# Redesigning a nanobody against a LysR family regulator

The target is a LysR family transcriptional regulator from Pseudomonadota, possibly a single domain of it.

Target sequence: MKPGESATETVLVDRERTIGFMGEAGRVYSTPSMVSDVEYACLRLIQKHLPEGQSSVGGHVAVDHLAPTPLGARVRISVTVTAVDGRRVTLDARVHDAIELVGSGTHVRHVVDIARQIRRIEDKSRRLAEGDV

Starting nanobody, numbered sequentially along the chain: QVQLQESGGGLVQPGGSLRLSCAASGSSISSYDMGWYRQDPGKGRELVALISKDGGTNYAGSVKGRFTISRDNAKNTVYLEMSSLKPEDTAVYYCNADKPKTWPISDEFWGQGTQVTVSS

Structure prediction before any mutation:
């Protein structure tokens, strides 16, 4: 995997991707949903370049939400690898609706061996369960 | 810093057996999770087997039941016993030492690799 690898995904701004604090007429693509969609687009791009048994985990995300996109519209999420340093992968993200750029940001993921990460998670789960009795 | 040196690779017929060794120096492996990986030309390194510092093991599905990982902390050495070898087991095999840091990061160290070729 090298800097310059990219992907574009289209996402429908469905009701679940909106937030209702401004009432039904004010439902727009929420900032948390944009972050989630950016993360998954980055995960899928990196996954294309990994052998069986590997994946990536997020370490940093920063997104500017630049414009609203109403419920029912579509957004295009474009992600590009900008740096690779061992297991550390840095990506740029841009999000457009049909009119304009609505989001931009940076995401950092770490390539991991799934079996090793599961072991670390299971060890932590055991430690948490020992404190629950 | 731990340094790792693999040995025991070679050419073997299908159905045969090999034992790989990974000798460690510079630090005790007792504080490391250890592993064996393999790599075909043009592909990434694939996990083969893991052994934790407490002795727990994990295997790739393709080698389960045929390969056994073990560690001898007194000799500072990790082993991979390979049996019922198949042509698809042909690869460069790498020893790995892993010490967790701030999640998801680890300090990890690799050997130089040893070639295993399974061919008639």
């Amino acid at each position: 995997m090298k800097p310059g690898e990219s992907a574009t995904e289209t996402v429908l701004v469905d009701r679940e991707r909106t937030i209702g604090f401004m009432g039904e007429a004010g439902r727009v693509y929420s900032t948390p949903s944009m972050v989630s969609d950016v993360e998954y687009a980055c995960l899928r791009l990196i996954q294309k370049h990994l052998p069986e048994g590997q994946s990536s985990v997020g370490g940093h995300v920063a997104v500017d939400h630049l414009a609203p996109t109403p419920l029912g519209a579509r957004v295009r999420i474009s992600v590009t690898v900008t740096a690779v340093d061992g297991r550390r992968v840095t990506l740029d993200a841009r999000v457009h609706d049909a009119i304009e750029l609505v989001g931009s940001g940076t995401h950092v993921r770490h390539v991991v061996d799934i079996a090793r990460q599961i072991r670390r998670i299971e060890d932590k789960s055991r430690r948490l369960a020992e404190g629950d009795v | 810093q731990v340094q790792l040196q693999e040995s025991g690779g070679g050419l073997v017929q299908p159905g045969g057996s090999l034992r790989l060794s990974c000798a460690a120096s510079g630090s005790s492996i007792s504080s490391y999770d250890m592993g064996w990986y393999r790599q075909d030309p043009g592909k990434g390194r694939e996990l083969v087997a893991l052994i934790s510092k407490d002795g727990g093991t994990n295997y790739a599905g393709s080698v389960k039941g045929r390969f056994t990982i073990s560690r001898d902390n007194a000799k500072n050495t990790v082993y991979l016993e390979m049996s019922s070898l198949k042509p698809e087991d042909t690869a460069v095999y790498y020893c790995n030492a892993d010490k967790p840091k701030t999640w998801p990061i680890s300090d990890e160290f690799w050997g130089q690799g040893t070639q295993v070729t399974v061919s008639s």

All structures and binding effects here are predictions from modelled interfaces, not measurements.

## G35E

Replacing G35 in the nanobody's CDR1 with glutamate makes the modelled interaction much weaker. The glycine only grazes target R116, and the candidate has no reliable binding pose. Despite the favorable charge, there may be no room for a side chain.

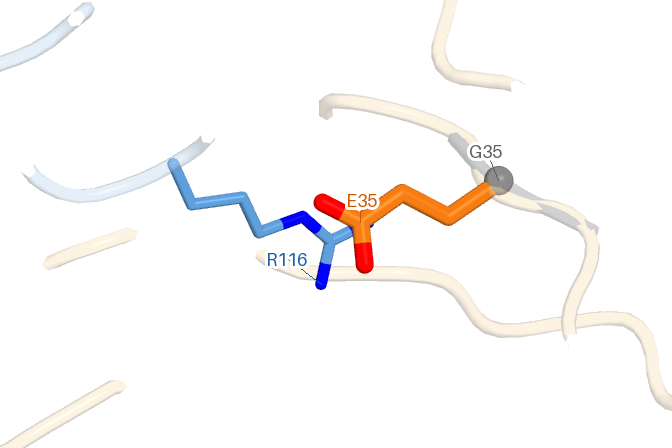
G35E overlaid on the parent pose near R116, with the old side chain gray, the new one orange and the target blue. Throughout, dashed lines are the polar contacts of just the one model drawn; the discussion ignores those that don't recur across predictions.

## L50R and P100T

This pair underperforms badly in silico, with no dependable pose. In the parent sequence, CDR2's L50 rests against target A115 and R116, and CDR3's P100 against R120. Another positive charge beside R116 could be repelled, though either replacement may be responsible.

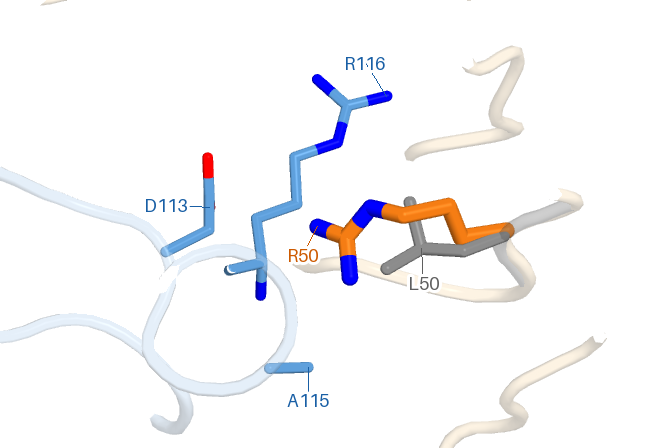
L50R overlaid on the parent pose beside target D113, A115 and R116.

## N96G, D98E and I105Q

These CDR3 replacements leave the modelled interaction about the same. G96 loses the hydrogen bond to target R116, while E98 keeps its salt bridge there and Q105 its backbone hydrogen bond to R120. New bonds from nanobody P104 and E108 may offset the loss. The parent sequence stays.

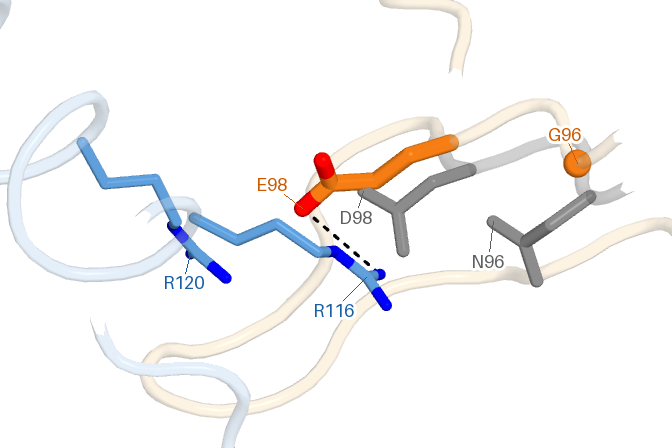
D98E and N96G with target R116 and R120.

## D54Q and K101W

The modelled interaction weakens sharply, and no convincing pose emerges. Q54 lacks the charge behind D54's salt bridge to target R119, while W101 adds bulk where CDR3 makes a backbone hydrogen bond to R120. Their effects cannot be separated.

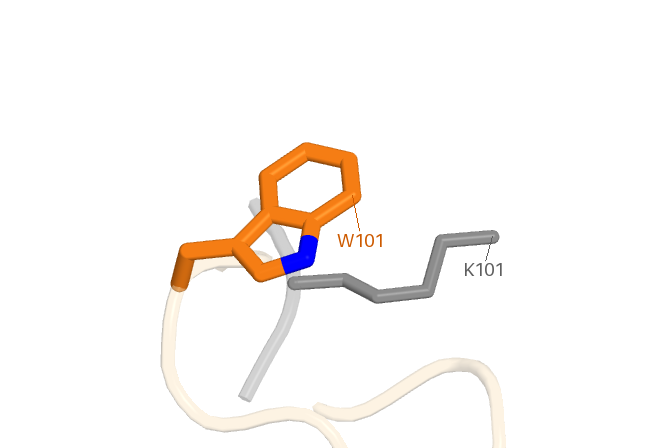
K101W, with no target residue close enough to draw.

## E108Q

With this single CDR3 replacement, the candidate underperforms in silico. E108 forms a salt bridge with target R87, whereas Q108 only brushes R116. The side chains are similar in size, so the lost charge is the likely cause.

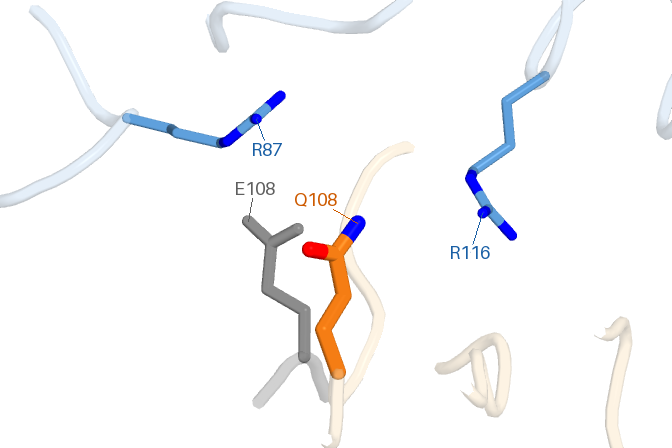
E108Q with target R87 and R116.

## G56N, N58D and I105S

This candidate outperforms the parent sequence in silico. In CDR2, N56 gains contact with target R119, and D58 forms a salt bridge to it while settling against A115. S105 loses the backbone bond to R120, but nanobody D33 and D98 gain salt bridges there.

More acid pairing with the arginine-rich target helix plausibly helps, though no replacement is tested alone. All three enter the parent sequence.

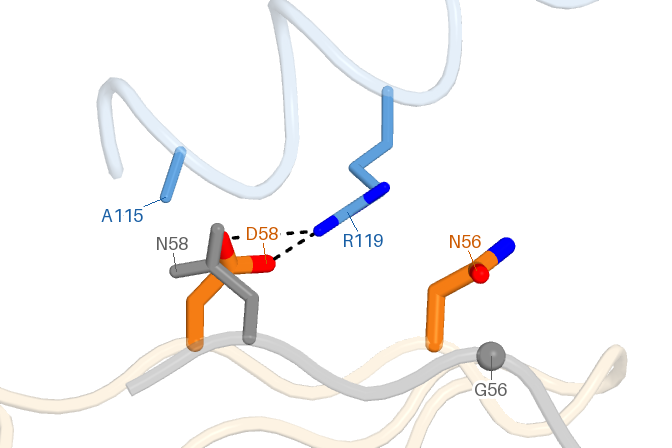
N58D and G56N with target A115 and R119.

## L50T and E108A

Together these make the modelled interaction far weaker, leaving the pose uncertain. Threonine offers less nonpolar surface for target R116 than leucine, and alanine cannot form the R87 salt bridge. Both losses may contribute.

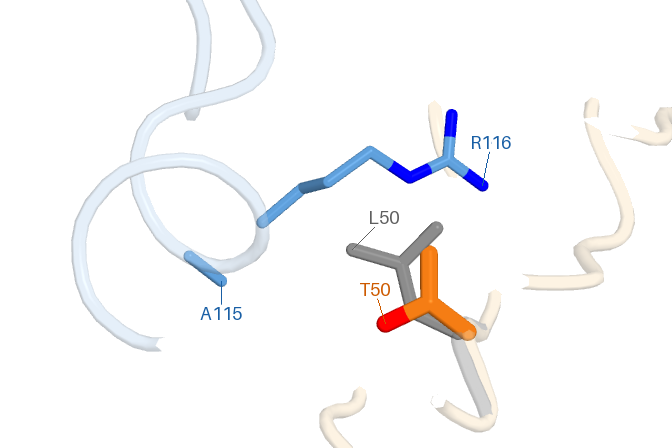
L50T overlaid on the parent pose near target A115 and R116.

## G35K and D98G

The candidate underperforms heavily in silico and finds no reliable pose. Lysine puts bulk and positive charge near target R116, where glycine had neither. D98G meanwhile removes an acid that bridges both R116 and R120.

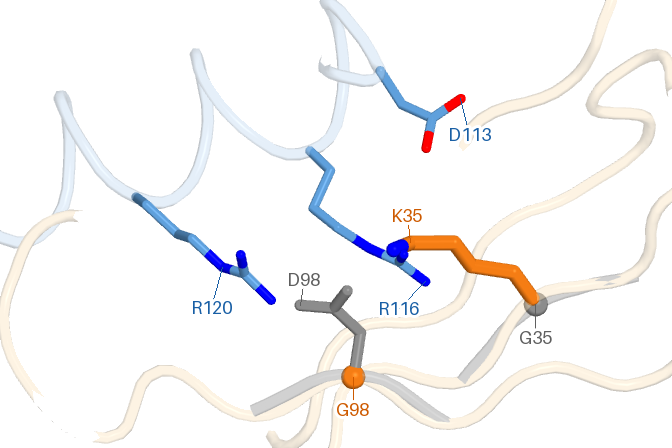
D98G and G35K overlaid on the parent pose with target D113, R116 and R120.

## P100I

Isoleucine at this CDR3 position weakens the modelled interaction. Both residues lie against target R120, so the contacts do not explain the drop. Proline may help shape the loop, with isoleucine offering no new contact in exchange.

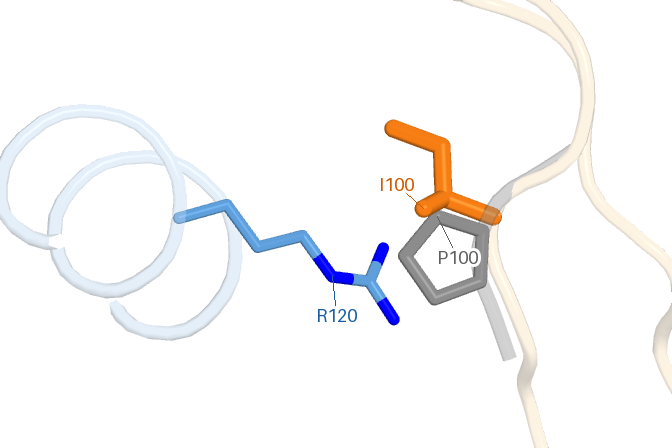
P100I beside target R120.

## G35K and D98S

The modelled interaction is much weaker, without a trustworthy pose. Serine can hydrogen-bond but cannot reproduce D98's salt bridges to target R116 and R120. Because G35K is present again, the cost of losing that acid remains unknown.

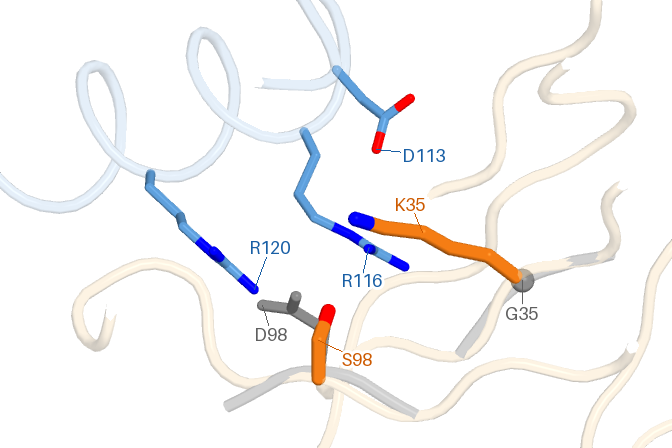
D98S and G35K overlaid on the parent pose with target D113, R116 and R120.

## D33E and D54R

This combination underperforms in silico. The longer E33 in CDR1 keeps the salt bridge to target R120 and adds one to R116. However, position 54, which has no steady contact in the current parent sequence, now puts a positive charge near target R126. Repulsion there may outweigh the gain, and nanobody D98 also loses its backbone bond to R120.

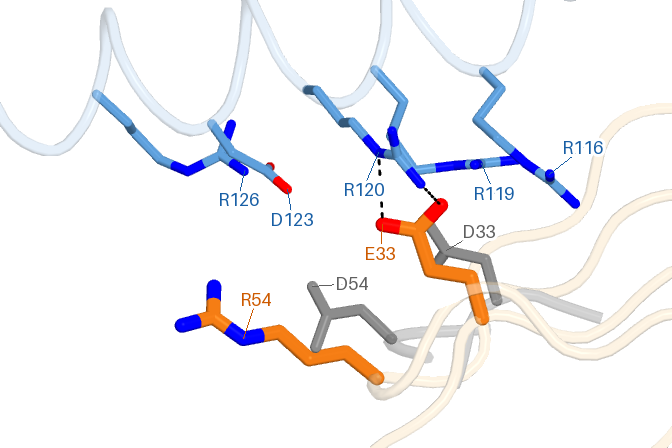
D33E and D54R with target R116, R119, R120, D123 and R126.

## E108W

Tryptophan here weakens the modelled interaction drastically, and no credible pose remains. The salt bridge to target R87 becomes impossible, as with glutamine. The larger penalty suggests that the ring also fits poorly.

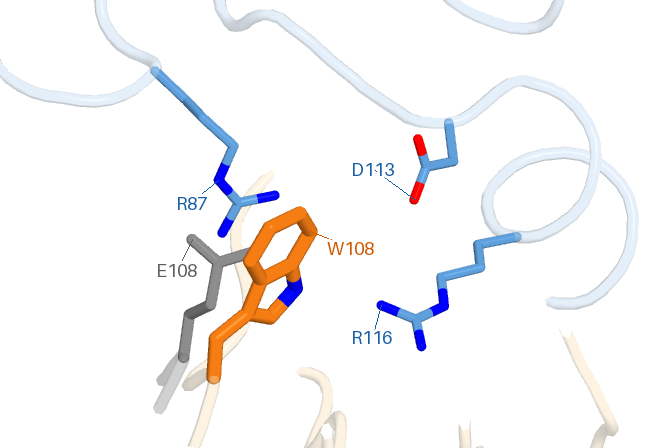
E108W with target R87, D113 and R116.

## L50F and D54Y

With two aromatics in CDR2, the candidate underperforms in silico. F50 keeps leucine's contact with target R116 and adds R119, while Y54 reaches D123. Nanobody D58, however, loses contact with A115, and D98 its backbone bond to R120. The rings may gain surface at their neighbors' expense.

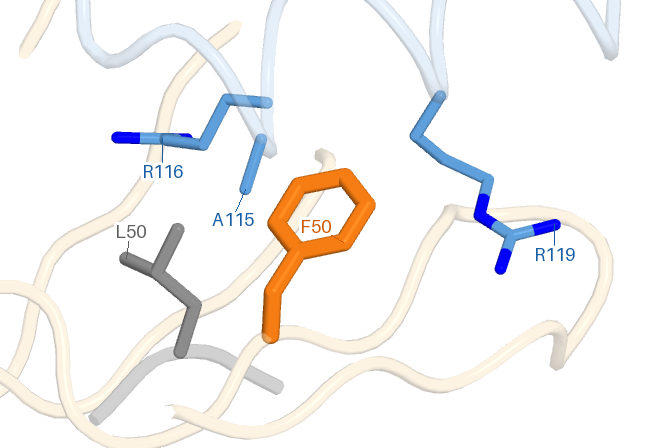
L50F with target A115, R116 and R119.

## D58E

Lengthening this acid by one carbon makes the modelled interaction weaker. D58 nestles against target A115 and forms a salt bridge with R119, but E58 merely skims R119. Nanobody D33 and D98 also lose their R120 salt bridges. The charge is unchanged, so side-chain geometry appears to matter.

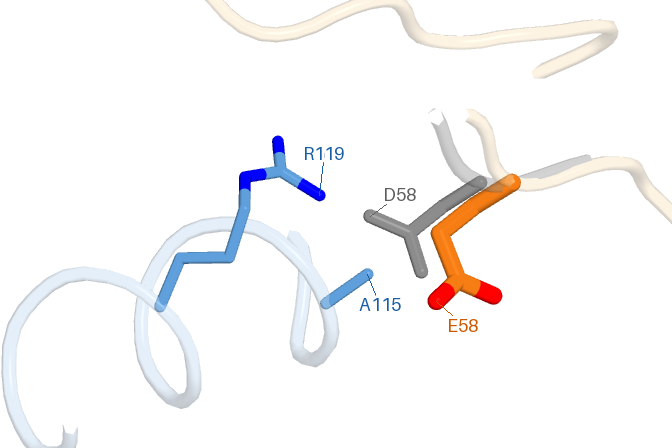
D58E with target A115 and R119.

## N96M

Methionine at this CDR3 position outperforms asparagine in silico. It trades a hydrogen bond to target R116 for packing against that residue, whose long side chain can suit a flexible, nonpolar partner. The pose shifts too: nanobody L47 meets target D113 and W103 regains a hydrogen bond to Q117, while D33 loses its R120 salt bridge. The gain may partly reflect this repositioning. M96 joins the parent sequence.

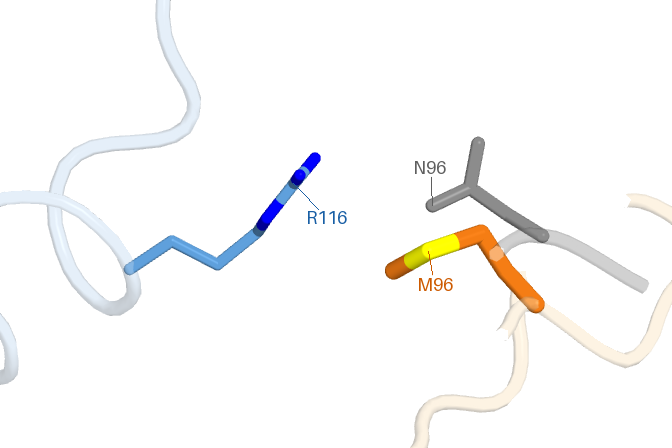
N96M beside target R116.

## P104N

The modelled interaction gets much weaker with this CDR3 replacement. Asparagine still touches target V57 and H110 but loses proline's backbone hydrogen bonds to Q117 and R120. Neighboring W103 also loses contact with R120. Proline's rigid ring probably holds the loop in a useful shape.

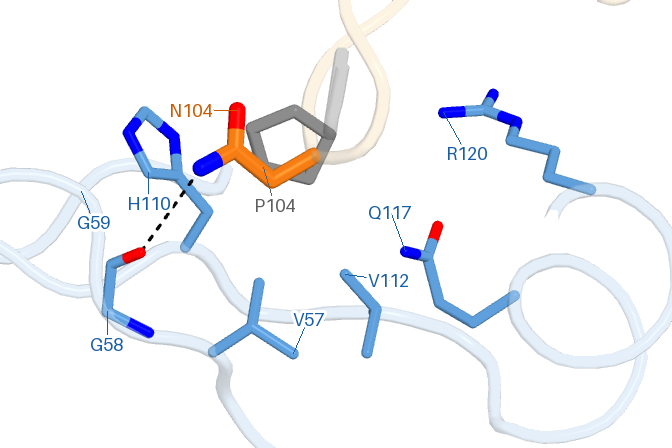
P104N with target V57, H110, Q117, R120 and nearby residues.

## N56S and P100W

This pair strengthens the modelled interaction. Position 56 gives up a faint contact with target R119. Where P100 by now only grazes R120, W100 spreads across R119, R120 and D123.

A broad aromatic ring suits arginine's flat, charged end, which could explain why isoleucine brings no such benefit, although W100 is not tested alone. Both replacements are carried forward, despite the loss of D58's salt bridge and two hydrogen bonds from CDR3 to R120.

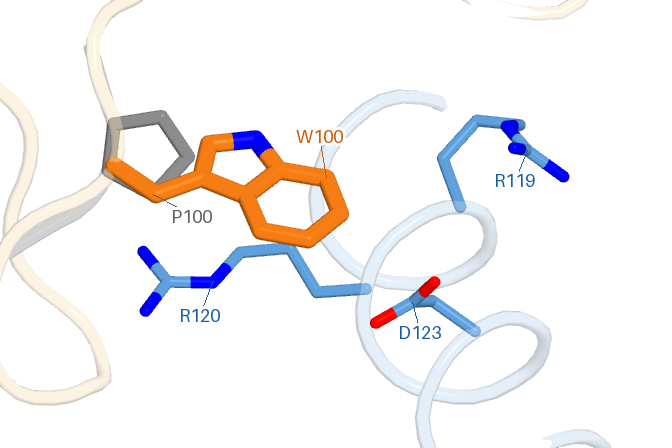
P100W with target R119, R120 and D123.

## D54G, M96N and W100P

The candidate falls far behind the parent sequence in silico. G54 drops the salt bridge that D54 has regained with target R119. N96 returns to hydrogen-bonding with R116 instead of packing, and P100 touches only R120. The result fits the apparent value of M96 and W100, but the three effects cannot be separated.

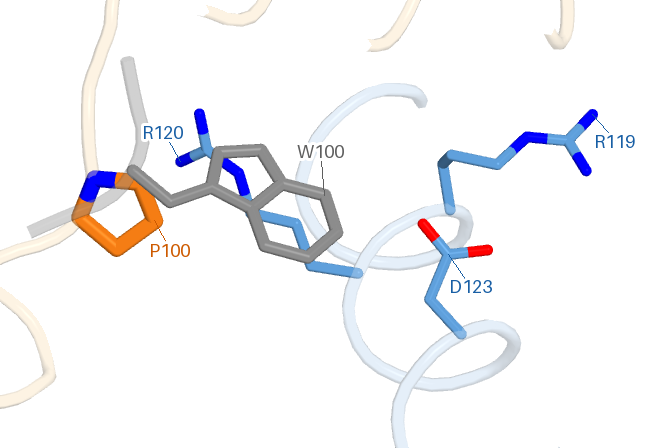
W100P with target R119, R120 and D123.

## The best design

The best candidate carries G56S, N58D, N96M, P100W and I105S. It far outperforms the starting nanobody in silico, with a confidently predicted interface.

Final sequence: QVQLQESGGGLVQPGGSLRLSCAASGSSISSYDMGWYRQDPGKGRELVALISKDGSTDYAGSVKGRFTISRDNAKNTVYLEMSSLKPEDTAVYYCMADKWKTWPSSDEFWGQGTQVTVSS

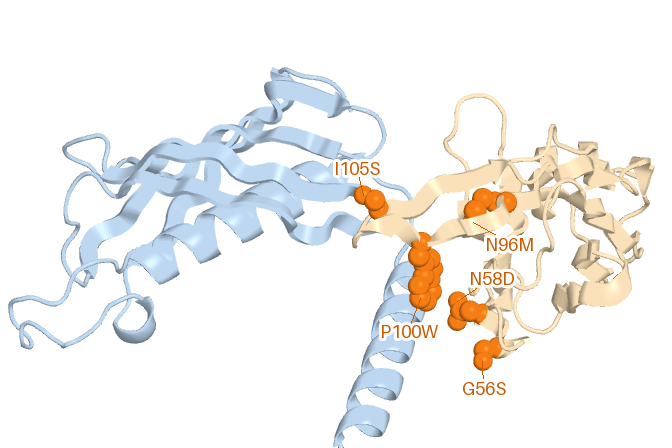
The final complex, with the target pale blue, the nanobody pale orange and side chains that differ from the start as orange spheres.

## What this target wants

The predictions favor a binder that meets the target's helical R116, R119 and R120 with both acids and broad packing surfaces. In the best design, D54 pairs with R119, D98 with R116, and E108 with R87 and R116. Position 98 appears to tolerate glutamate, while position 58 prefers aspartate to glutamate.

For packing, the models favor L50 against target A115 and R116, methionine at 96 against R116, and probably tryptophan at 100 across R119, R120 and D123. Nanobody W103 and P104 cover target V57 and bond to Q117, while framework Y37 and L47 meet D113.

The clearest predicted liabilities are losing the acid at 108 or the proline at 104. Position 35 seems best left as glycine. Positive charges at 35, 50 or 54 also look unfavorable, though each appears only alongside another replacement.